The site is a mostly helical surface where leucine and phenylalanine side chains lie among charged and polar ones. A binder has to cover the greasy patches while leaving nearby charges with a partner or with water.

The target is a fungal N-terminal domain-containing protein from Herpotrichiellaceae, possibly just one domain of it: MDLLLREEAGRAQDISEILNAVRNNDLDHEQDITLAITGLNGLSWALRELNRQIDAVNGRLRKTFANDLKLLQHSVAFTLQDVWTILGRLPRVAIAADYQDAWKELVRYCTNMGKQTLDMRLKTYELFACSLCKVLQR

The starting design is a 64-residue, three-helix minibinder: MEDTREKAKEILKEVLDRWERELEEADDEDEEEIKELARSIVENIVENGDVKVLEDFAEELKED

Every structure and binding effect here is computed, not measured. Each step alters the best binder so far, called the parent.

## Step 1: E22Y

Q: What does E22Y do in helix 1?

A: It is predicted to destabilize the complex. Binder Glu22 sits near the like-charged target Asp68, so removing its charge looks helpful. However, the variant has no reliable pose, and contacts cannot explain the loss.

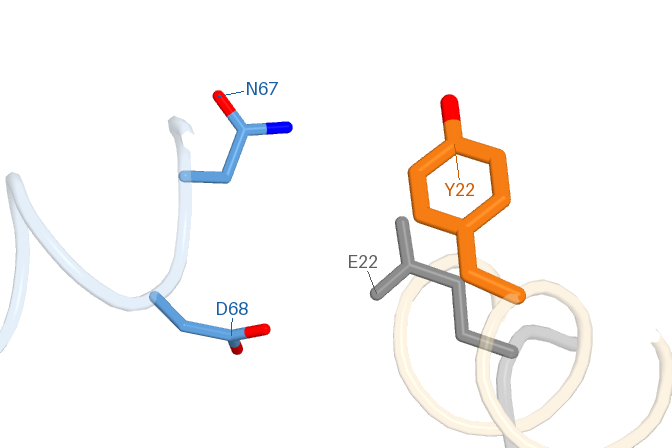
E22Y overlaid on the parent's pose near target Asn67 and Asp68, with the old side chain gray, the new one orange and target residues blue. In every panel, a dashed line is a polar contact in that particular model; the description keeps to bonds found in a majority of the models.

## Step 2: E31K and V42P

Q: How do E31K and V42P fare together in helix 2?

A: Predicted affinity is lower, and the model cannot place the binder confidently. In the parent, Glu31 pairs with target Arg138 and Val42 rests on target Leu71. Lysine could repel the arginine, and proline could disrupt the helix.

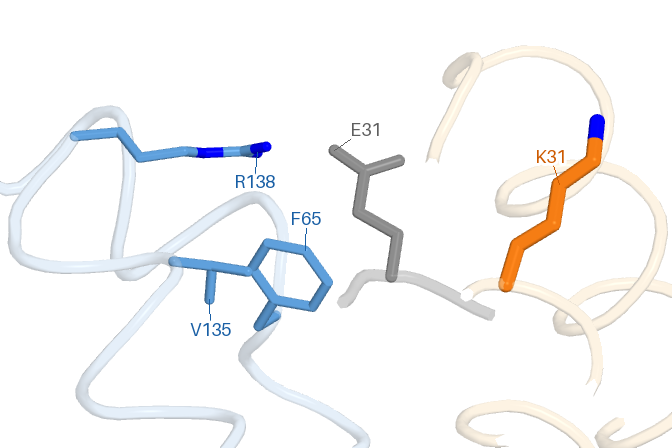
E31K overlaid on the parent's pose near target Phe65, Val135 and Arg138.

## Step 3: E31R and I41R

Q: What about two arginines in helix 2, E31R and I41R?

A: The pair is predicted to be damaging, with no dependable pose. Binder position 31 again turns positive, while Ile41, nestled against target Leu71, Thr124, Tyr125 and Phe128, gives way to a charge that is probably costly to bury.

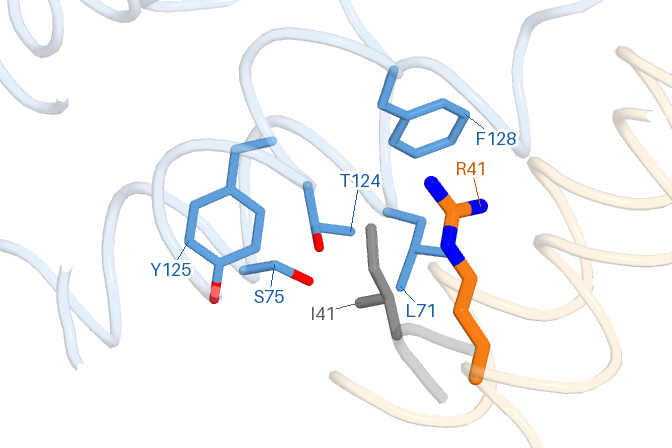
I41R overlaid on the parent's pose near target Leu71, Thr124, Tyr125 and Phe128.

## Step 4: D30A

Q: What follows from D30A, early in helix 2?

A: By the model, this variant is less likely to bind. Binder Asp30 lies against target Lys134, and alanine may forfeit a useful attraction, though the new pose is too uncertain to tell.

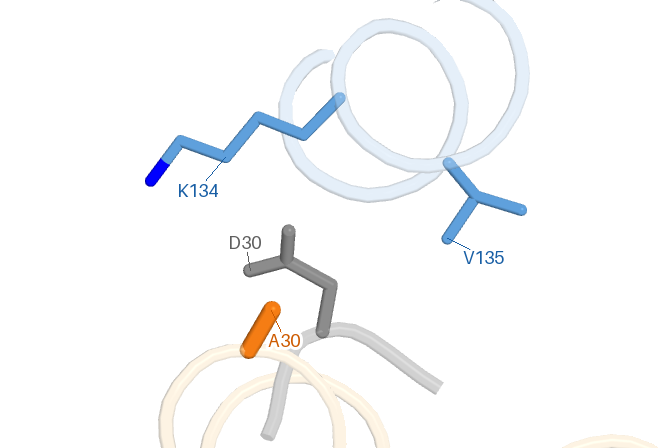
D30A beside target Lys134 and Val135.

## Step 5: K35W and D50E

Q: How does K35W in helix 2 combine with D50E in a loop?

A: Predicted affinity falls, and no convincing pose emerges. Tryptophan cannot keep binder Lys35's salt bridge to target Asp68, while binder Asp50, which touches target Phe78, grows longer. Either swap could be responsible.

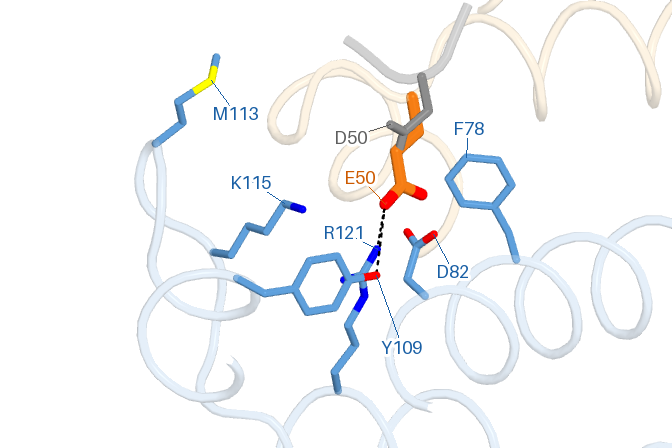
D50E with target Phe78, Asp82 and their neighbors.

## Step 6: I34A

Q: What does I34A do in helix 2?

A: It is predicted to stabilize the complex greatly, and the variant becomes the parent. Binder Ile34 presses on target Phe65, Asp68, Phe128, Ser131, Leu132 and Val135, whereas alanine only grazes that patch.

Elsewhere, binder Asp27 gains a salt bridge to target Arg62, and binder Glu22 and Asp28 settle against target Thr64 and Arg138, respectively. Binder Glu60 loses its hydrogen bond to target His74. The branched isoleucine may have been too bulky for the helix to sit well.

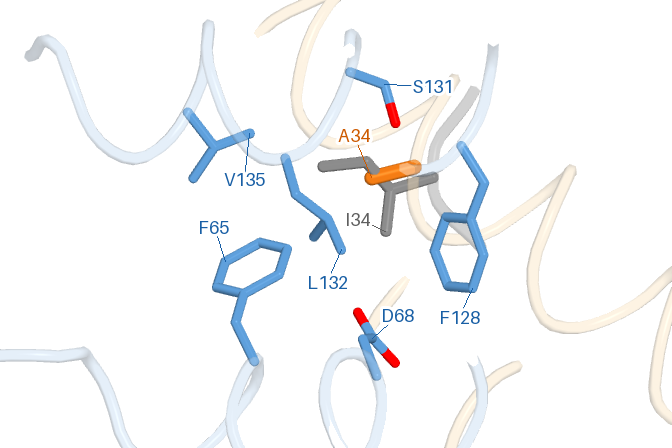
I34A among target Phe65, Phe128, Ser131, Leu132 and Val135.

## Step 7: L37M

Q: How does L37M, a turn further along, compare?

A: Predicted affinity is far lower. Binder Leu37 covers target Leu127 and Phe128, but methionine keeps only Leu127. The pose shifts, pulling binder Trp19 off target Leu71. Leucine's shape seems to matter as well as its greasiness.

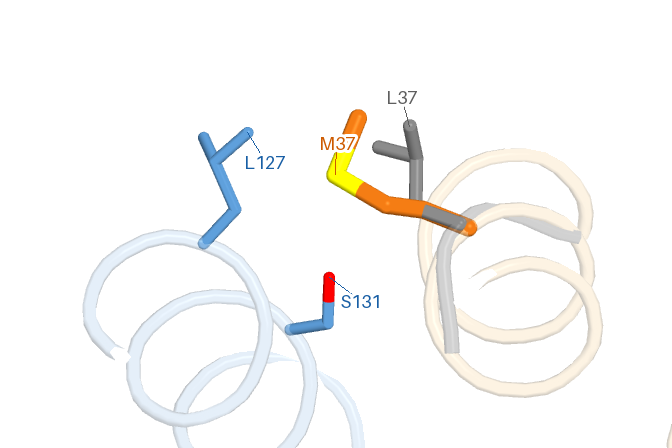
L37M near target Leu127 and Ser131, with the old binder overlaid on the new pose.

## Step 8: N44F

Q: What happens with N44F, late in helix 2?

A: The swap is predicted to be damaging. Binder Asn44 brushes target Met113 and Gly114, and phenylalanine finds no lasting partner. Binder Trp19 also loses its hydrogen bond to target Asp68, and binder Asp27 its bridge to target Arg62.

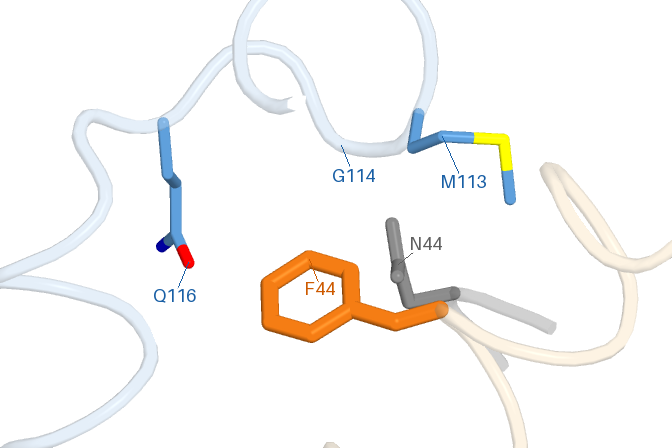
N44F near target Met113, Gly114 and Gln116.

## Step 9: W19Y and D56K

Q: What comes of W19Y in helix 1 with D56K in helix 3?

A: The pair is predicted to be advantageous, and both swaps join the parent. Binder Tyr19 gives up tryptophan's packing on target Asn67, Asp68 and Leu71 but still hydrogen-bonds to Asp68. Binder Asp56 only skims target His74, while the longer lysine lies on target Phe78.

Binder Glu22 and Lys35 now hydrogen-bond to target Thr64, and binder Glu60 regains its bond to target His74. These links may explain the gain, but neither swap can be credited alone.

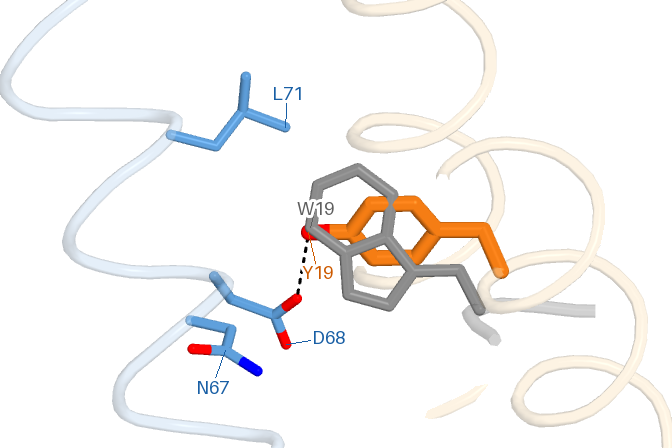
W19Y beside target Asn67, Asp68 and Leu71.

## Step 10: E31F

Q: How does an aromatic ring fare in helix 2, with E31F?

A: It is predicted to destabilize the complex severely. Binder Glu31 bridges target Arg62 and Arg138. Phenylalanine packs on target Phe65 and Val135 instead, and the hydrogen bonds to target Thr64 vanish. As steps 2 and 3 also suggest, this position appears to need its negative charge.

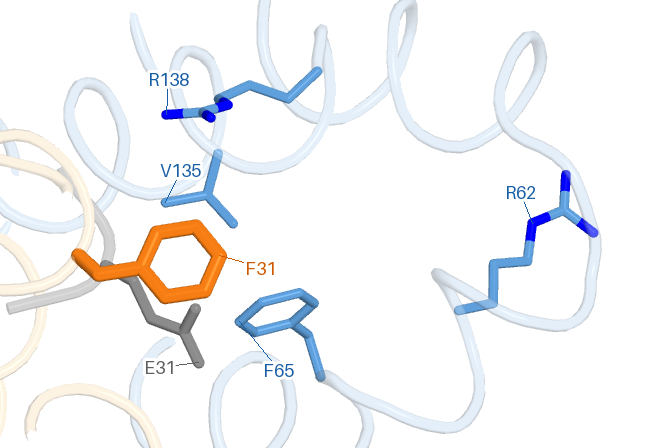
E31F among target Arg62, Phe65, Val135 and Arg138.

## Step 11: E60D

Q: What is the effect of E60D in helix 3?

A: It is predicted to be tolerated, scarcely changing the outcome, and the parent stays. Binder Asp60 keeps glutamate's packing and hydrogen bond with target His74 and adds contact with target Lys70. Either acid seems to serve.

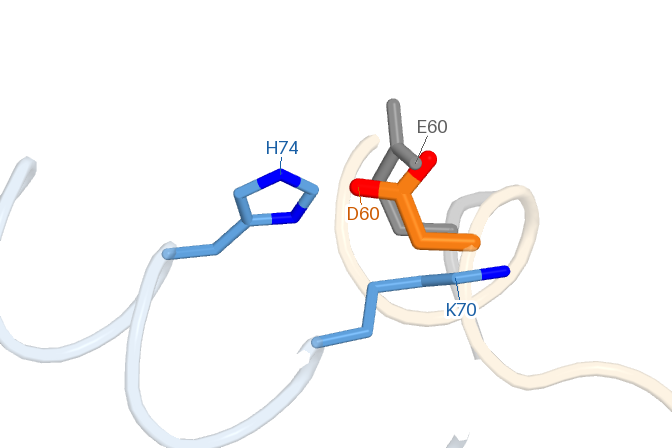
E60D beside target Lys70 and His74.

## Step 12: T4E and E22R

Q: What do T4E and E22R do in helix 1?

A: The model makes this variant much less likely to bind. Binder position 4 has no steady target contact either way. Binder Arg22 might be expected to pair with target Asp68, but it hardly reaches it and loses glutamate's hydrogen bond to target Thr64. Binder Lys35 lets go of Thr64 too.

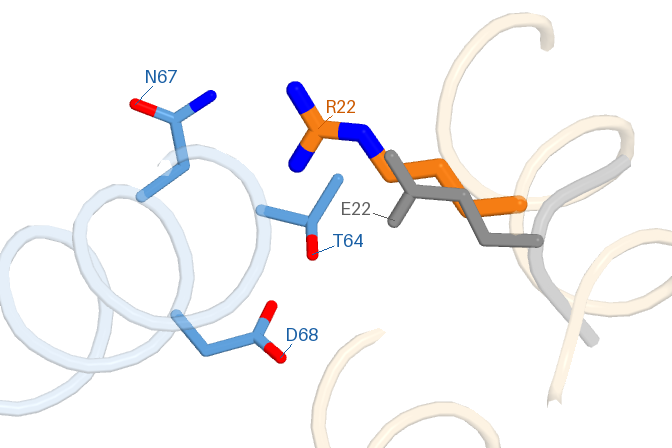
E22R near target Thr64, Asn67 and Asp68.

## Step 13: E22R and N44F

Q: And if E22R is paired with N44F?

A: Predicted affinity is lower. Binder Phe44 now packs on target Met113, Gly114 and Arg121, but binder Arg22 holds no contact. The Thr64 hydrogen bonds disappear again, along with binder Glu31's bridge to target Arg62. The added packing apparently cannot offset these losses.

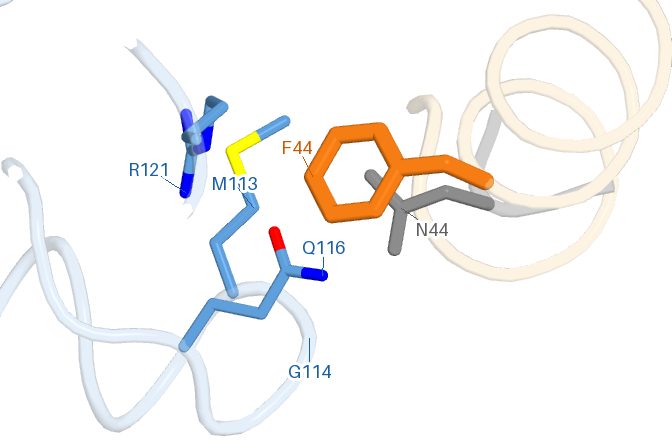
N44F with target Met113, Gly114, Gln116 and Arg121.

## Step 14: L37R and F57W

Q: How do L37R in helix 2 and F57W in helix 3 fare?

A: They are predicted to be very damaging, leaving no trustworthy pose. Arginine brings charge to binder Leu37's greasy seat. Tryptophan may overfill the space that binder Phe57 occupies against target Leu71, His74, Ser75 and Phe78.

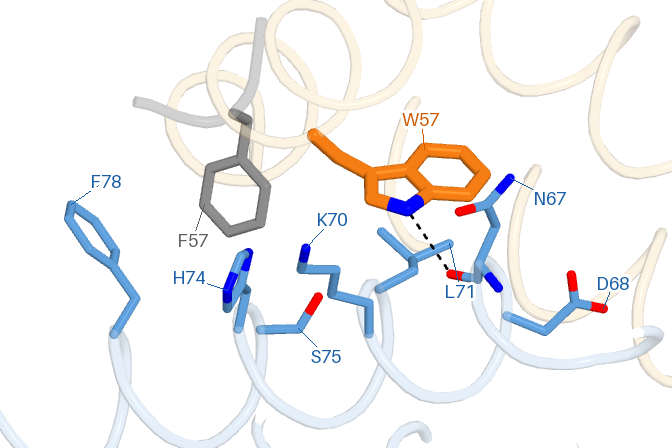
F57W near target Leu71, His74, Ser75 and Phe78.

## Step 15: A38G

Q: What does A38G do midway along helix 2?

A: It is predicted to destabilize the complex. Binder Ala38 sets its methyl group on target Phe128, which glycine barely reaches. Glycine also tends to loosen helices, so both effects may contribute.

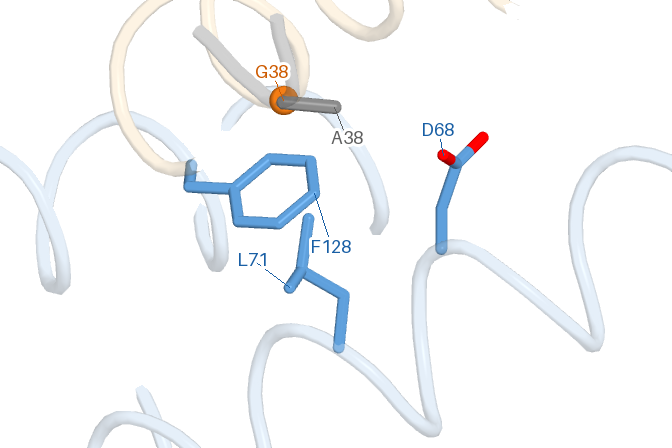
A38G near target Asp68, Leu71 and Phe128.

## Step 16: L37N and N48Q

Q: What results from L37N and N48Q, both in helix 2?

A: Binding is less likely, by the model. Binder Asn37 keeps target Phe128 and hydrogen-bonds to target Ser131, but abandons target Leu127. Binder Gln48 trades packing on target Gly114 for hydrogen bonds with target Gln116 and the Met113 backbone. The new polar links may not repay the lost hydrophobic cover.

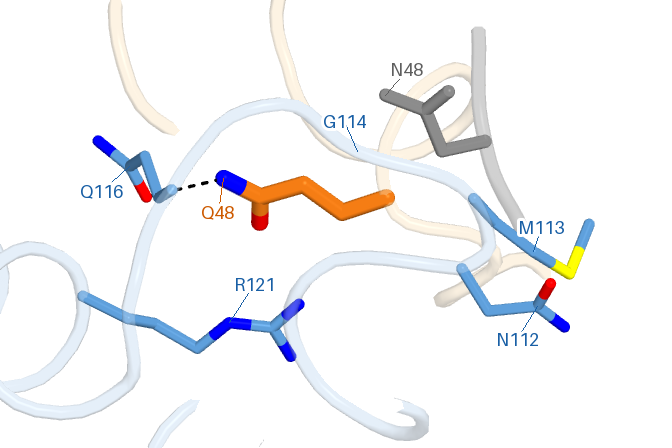
N48Q with target Met113, Gly114, Gln116 and their neighbors.

## Step 17: D28Q and F57W

Q: What happens when D28Q, in a loop, accompanies F57W?

A: Predicted affinity is far lower, and the pose is unresolved. Glutamine lacks the charge behind binder Asp28's salt bridge to target Arg138. F57W is shared with step 14, which makes it a suspect, though it is never tested alone.

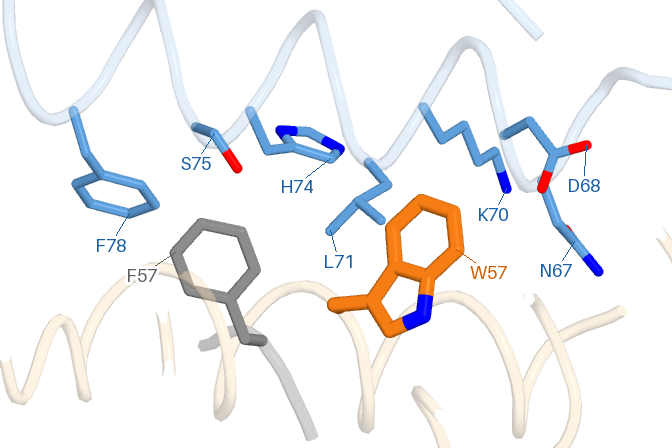
F57W beside target Lys70, Leu71, His74 and Phe78.

## What the target wants

The best design carries W19Y, I34A and D56K. Its modelled interface is confident, and its predicted affinity is far higher than at the start.

Final sequence: MEDTREKAKEILKEVLDRYERELEEADDEDEEEAKELARSIVENIVENGDVKVLEKFAEELKED

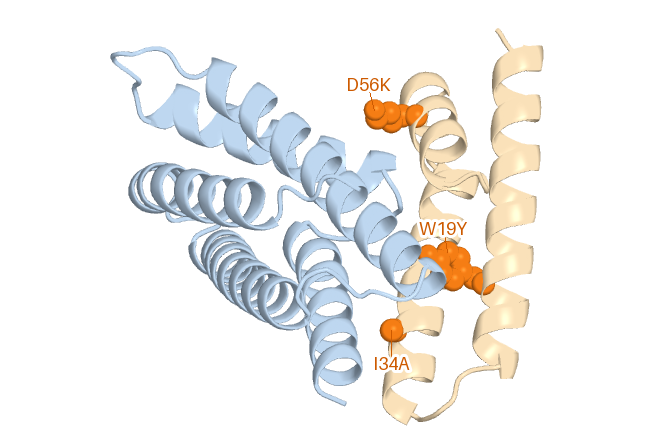
The final complex, with the target pale blue, the binder pale orange and side chains that differ from the start as orange spheres.

The predictions favor a closely fitted hydrophobic center. Binder Leu37, Ala38, Ile41 and Val42 cover the target patch around Leu71, Leu127 and Phe128, with small alanine preferred to isoleucine at binder position 34. On helix 3, binder Val53, Lys56 and Phe57 meet target Phe78.

Around that center, they favor matched polar partners. Binder Asp28 and Glu31 supply acids for target Arg138, with Glu31 also reaching target Arg62, and binder Asp30 lies by target Lys134. Binder Tyr19 and Lys35 engage target Asp68, while binder Glu22 and Lys35 hydrogen-bond to target Thr64. Either acid at binder position 60 suits target His74.

The predictions argue against replacing binder Glu22, Asp30, Glu31 or Leu37, and against glycine at 38 or phenylalanine at 44. With less certainty, since these swaps come only in pairs, they also disfavor charge at 41, proline at 42 and tryptophan at 35 or 57.